# Shaping a nanobody against an Mrr-like domain

The target is a protein from a Poribacteria bacterium, annotated as containing the N-terminal domain of an Mrr-like restriction protein. The sequence used here may be just one domain of it.

Target sequence: MDNPHKYVGLPFTPLMAQELILELFGGQAAGKEEIAGIVEETHLKRGGNQPRSLQHPITRALTLLKQTGLAENPIPGFWSIRSNKSEDVGKD

The binder is a nanobody of 113 residues, with three variable loops, CDR1 to CDR3.

Starting design: QVQLQESGGGLVQAGGSLRLSCAASGNTFSINTMGWYRQAPGKEREFVAAISRSGSTYYADSVKGRFTISRDNAKNTVYLQMNSLKPEDTAVYYCASYPNNYWGQGTQVTVSS

The site on the target spans strand residues G27 to G31, F78, S80 and I81, with neighboring loops and helices. Numbering runs sequentially along each chain, without an antibody scheme. Every structure and binding effect described here is predicted by computation, not measured.

A script picks the replacements, always in the binder, and each variant is built on the running best and compared with it. At first that is the starting design, which the modelling cannot place reliably on the target.

## Position 58 and the surrounding loops

The first variant, N32R/Y58I/N101W, changes a residue in each CDR. None of the old side chains has a dependable target contact. The combination is expected to hurt binding, and the binder's position stays uncertain.

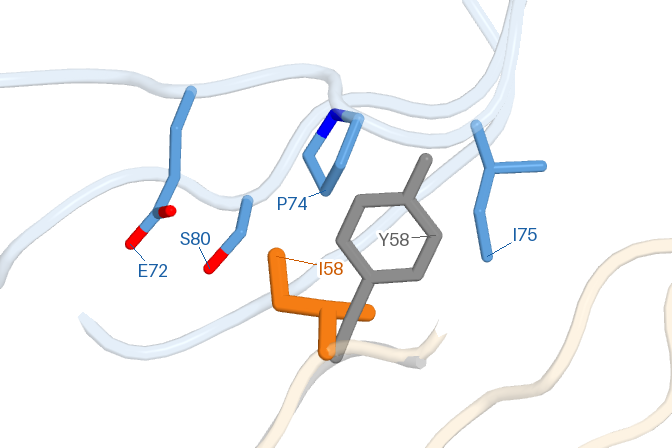
Y58I near the target's E72, P74, I75 and S80, with the old side chain in gray, the new one in orange and target residues in blue. Only one of the repeated predictions is pictured each time, with dashes for its possible hydrogen bonds; the description keeps to bonds found in a majority of the models.

S30R swaps a small CDR1 serine, with no known partner, for a long, positively charged arginine. It is expected to make little difference. No reliable pose emerges, and the serine stays.

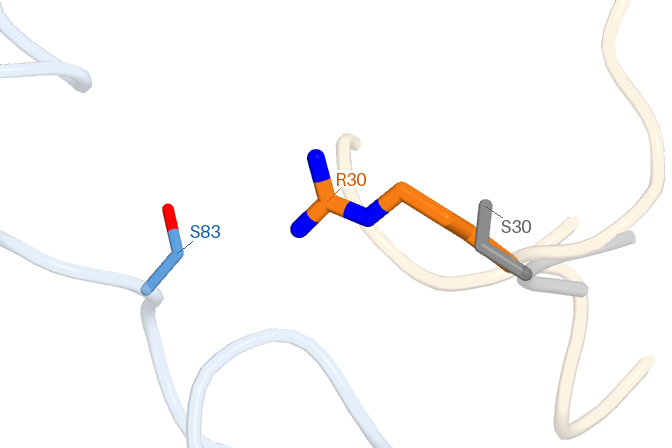
S30R near the target's S83, with the old binder overlaid on the new pose.

Y58H gives CDR2 a smaller, more polar ring in place of the tyrosine, whose contacts are undefined. This is expected to hurt, though the placement is too uncertain to show why.

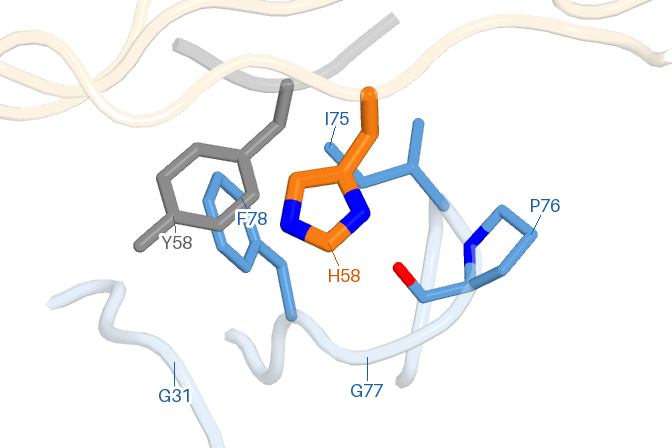
Y58H beside the target's G31, I75, P76, G77 and F78.

Y58W/Y98R/N101T enlarges that ring instead and puts a charge and a threonine into CDR3, all at positions without established contacts. Together they are expected to hurt. The binder still has no settled orientation.

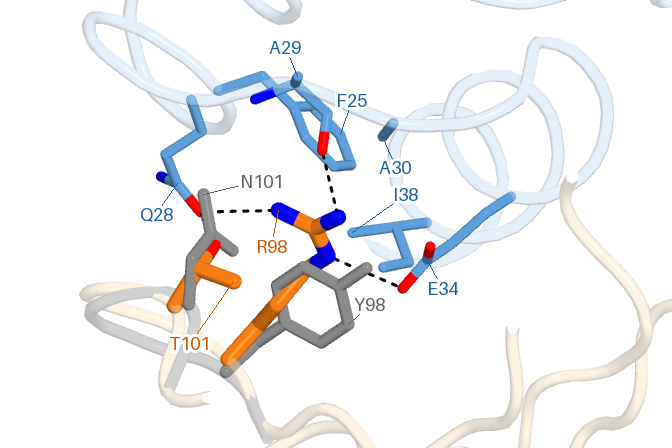
Y98R and N101T with the target's F25, Q28, A29, A30, E34 and I38.

Next, Y58E/N100M/N101F trades the same tyrosine for an acid, and two unplaced CDR3 asparagines for hydrophobic residues. The expected effect is again to hurt binding, and no trustworthy interface forms.

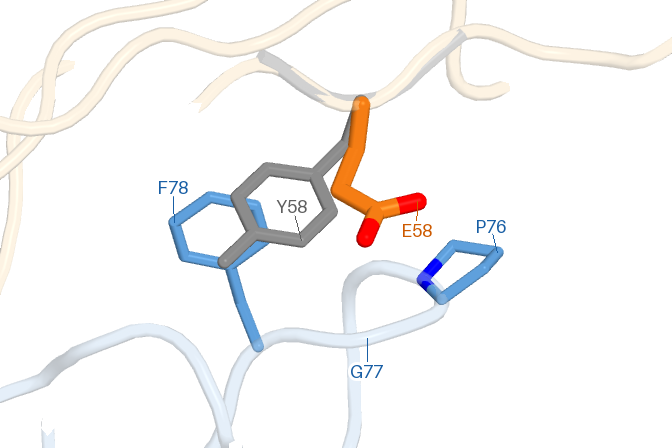
Y58E near the target's P76, G77 and F78.

Y58T/N101V puts short, branched side chains at two of those positions. It too is expected to hurt, leaving no dependable contacts to interpret.

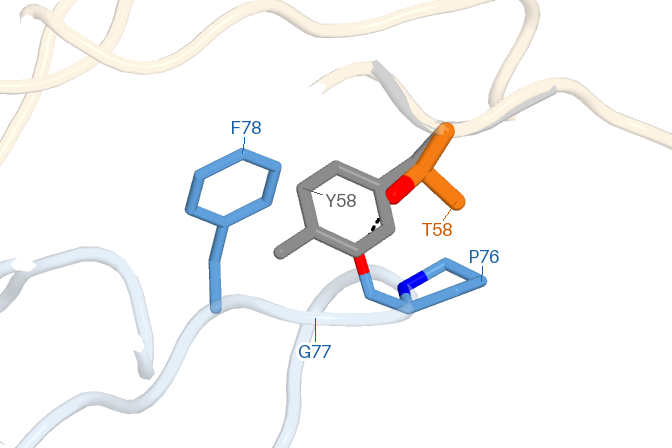
Y58T near the target's P76, G77 and F78.

Y58R tests a positive charge alone in place of the tyrosine. The arginine is expected to hurt, and the pose remains unresolved.

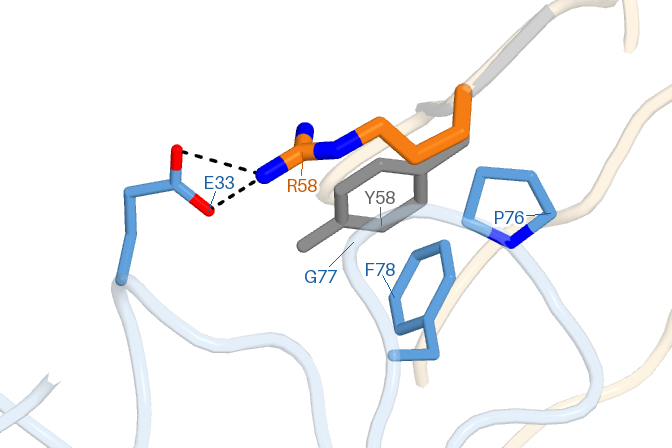
Y58R with the target's E33, P76, G77 and F78.

Y98V/P99S shrinks a CDR3 tyrosine and removes the proline beside it, neither with a known partner. The pair is expected to hurt. Losing proline may loosen the loop, but there is no firm pose to support that idea.

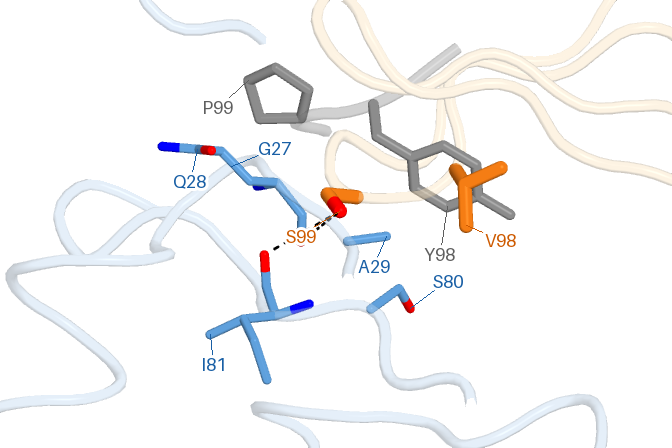
Y98V and P99S near the target's G27, Q28, A29, S80 and I81.

Y58N replaces the still unplaced CDR2 tyrosine with a small amide. Expected to hurt, it also yields no reliable complex. Histidine, arginine and asparagine have now each fared worse alone than tyrosine, which suggests this position prefers a larger, less polar ring.

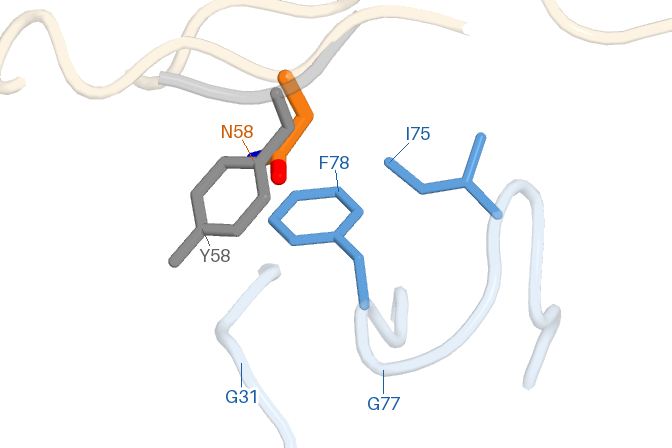
Y58N beside the target's G31, I75, G77 and F78.

## Across the three CDRs

S30R/S52V/Y98L, still built on the starting design, revisits the CDR1 arginine and puts aliphatic side chains in CDR2 and CDR3. None of the old residues has a defined contact. The variant is expected to help, and it becomes the running best.

The binder now has a credible pose. Its V52 rests against the target's A29 and F78, and its L98 also meets F78, while its R30 finds no consistent partner. Covering a phenylalanine with nonpolar side chains shields it from water, which plausibly anchors the complex. S30R did little alone, pointing toward the other two replacements, but neither is tested separately.

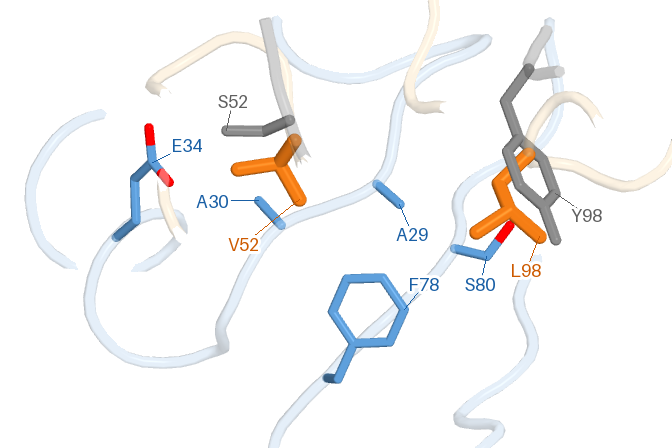
S52V and Y98L with the target's A29, A30, E34, F78 and S80.

N32R/Y59M alters two residues at the margins: the binder's N32 grazes the target's G27 and Q28, and its Y59 brushes the target's I75. The pair is expected to hurt and is dropped.

The new arginine and methionine only skim the target's Q28 and I75, respectively, and the binder shifts. Its V52 leaves the target's F78, its R53 loses a hydrogen bond to the target's Q28, and its P99 parts from the target's R82. These losses probably explain the result, though either replacement could be the cause.

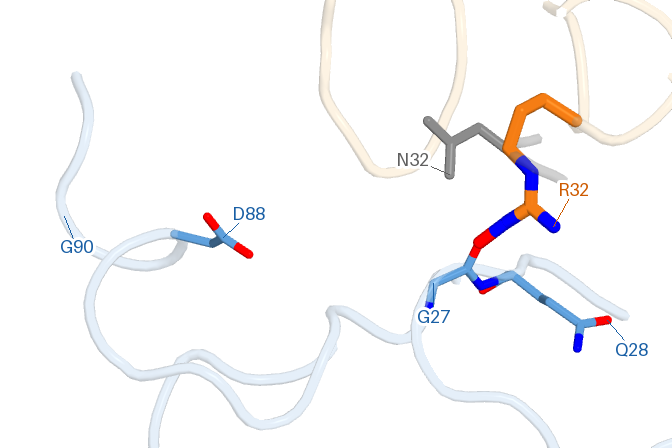
N32R near the target's G27, Q28, D88 and G90.

T28V/Y58F removes a hydroxyl at each position. The binder's T28 has no lasting target contact, while its Y58 lies against the target's G31 and F78 and hydrogen-bonds to the G31 backbone. This variant is expected to help and takes over as the running best.

The binder's F58 keeps the packing without the hydrogen bond, and its V28 stays clear of the target. The ring therefore seems to matter more than the hydroxyl, as a flat face can sit close to a glycine and a neighboring aromatic. The contacts do not explain the gain itself, which belongs to the pair.

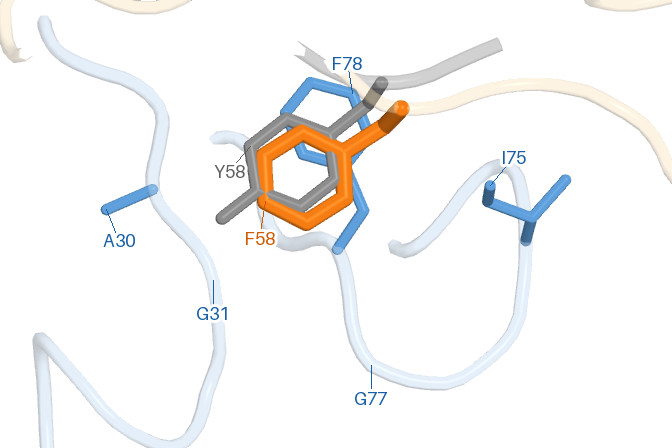
Y58F beside the target's A30, G31, I75, G77 and F78.

R30N/F58N introduces two small amides. In the running best, the binder's R30 now forms a salt bridge with the target's D88, and its F58 covers the target's G31 and F78. The change is expected to hurt badly and is discarded. The pose becomes unreliable, perhaps because asparagine supplies neither the charge nor the broad nonpolar face.

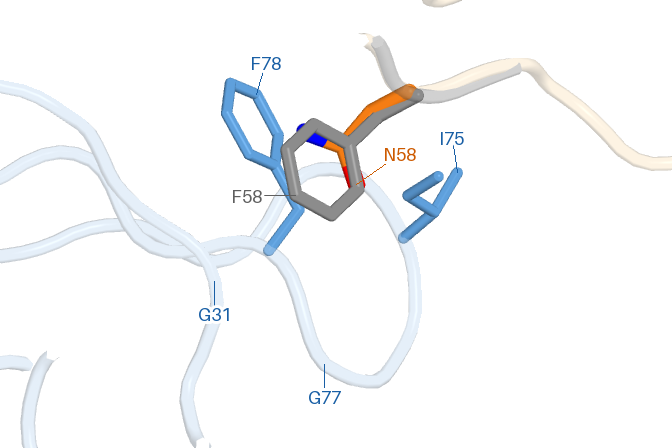
F58N with the target's G31, I75, G77 and F78, the variant overlaid on the earlier pose.

## Along the target's strands

N32K changes a single CDR1 residue, which at this stage hydrogen-bonds to the backbone of the target's G27. The lysine is expected to help a great deal, making this variant the running best.

The binder's K32 lies against the target's Q28. Elsewhere, its V52 gains contact with the target's A30 and its N101 hydrogen-bonds to the target's R82, while its P99 loses the target's I81. Lysine's flexible hydrocarbon stem may let the loops seat more snugly. It forms no salt bridge, and arginine here appeared only in variants that fared worse, so charge alone is a doubtful explanation.

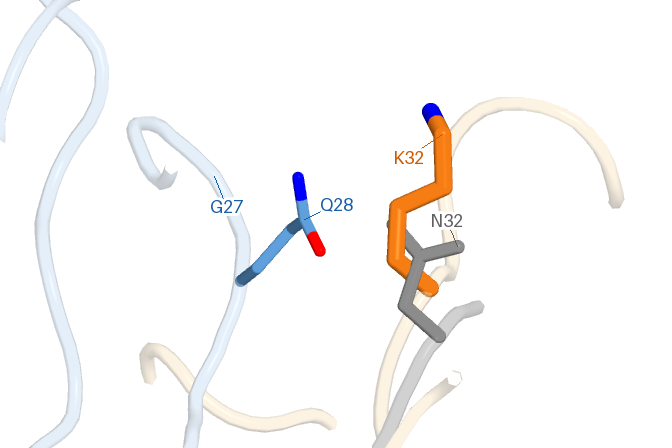
N32K beside the target's G27 and Q28.

L98K/N101L changes both the binder's leucine against the target's F78 and the asparagine bonded to the target's R82. It is expected to hurt severely and is not kept. The complex no longer has a dependable pose. Likely reasons are a charge placed on a nonpolar patch and a leucine side chain that cannot hydrogen-bond, although their shares are unknown.

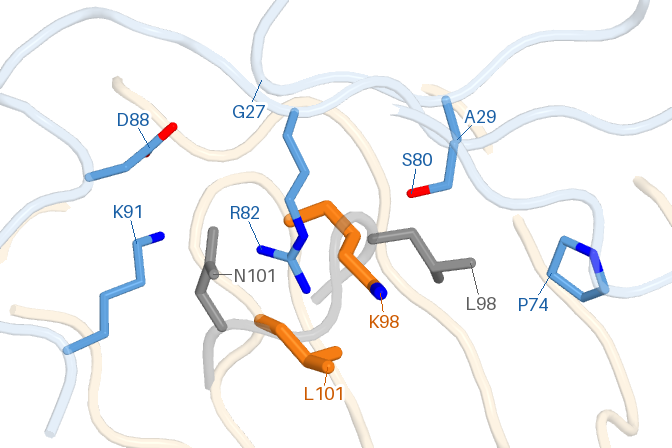
L98K and N101L with the target's G27, A29, P74, S80, R82, D88 and K91.

T33D/F58V replaces the binder's T33, which packs against the target's A29 and hydrogen-bonds to its backbone, along with the ring over the target's G31 and F78. These replacements are expected to hurt greatly, so the running best stands. The binder's placement is again uncertain. Aspartate may be costly to bury against the strand, and valine is probably too short to stand in for the ring.

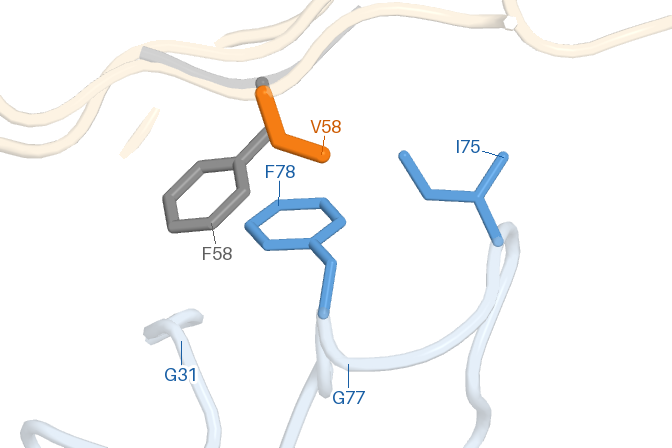
F58V with the target's G31, I75, G77 and F78.

## The whole interface

The best design overall carries T28V/S30R/N32K/S52V/Y58F/Y98L. It is predicted to bind far better than the start, with a confidently modelled interface.

Final design: QVQLQESGGGLVQAGGSLRLSCAASGNVFRIKTMGWYRQAPGKEREFVAAIVRSGSTFYADSVKGRFTISRDNAKNTVYLQMNSLKPEDTAVYYCASLPNNYWGQGTQVTVSS

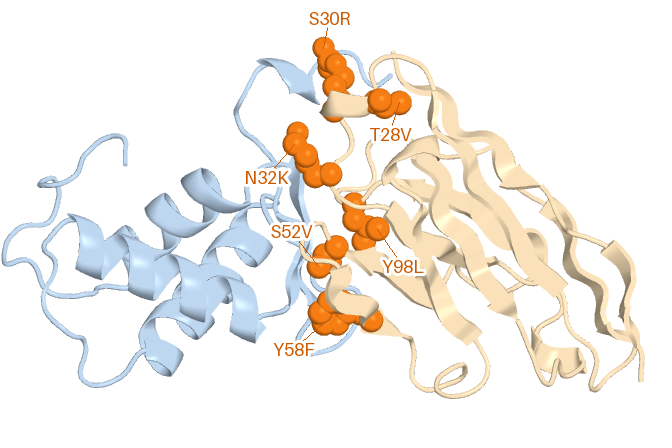
The final complex, with the target in pale blue, the binder in pale orange and side chains that differ from the start as orange spheres.

The predictions favor a nonpolar cluster around the target's F78, built from the binder's A50, V52, F58, L98 and framework residue F47, which also reaches the target's P74 and I75. That means compact aliphatic side chains at binder positions 52 and 98, and a phenyl ring at 58. Along the target's G27 to G31 strand, they favor the binder's K32 against Q28, its T33 against A29, and its P99 against G27 and Q28, as well as the nearby R82.

Polar residues suit the rim. The binder's R30 hydrogen-bonds to the backbone of the target's E87, its S54 to the target's E34, and its N101 to the target's R82.

The predictions disfavor small or charged residues at binder position 58. With less certainty, because these changes come only in combinations, they also argue against a charge at 33 or 98, a hydrophobic residue at 101, and arginine at 32.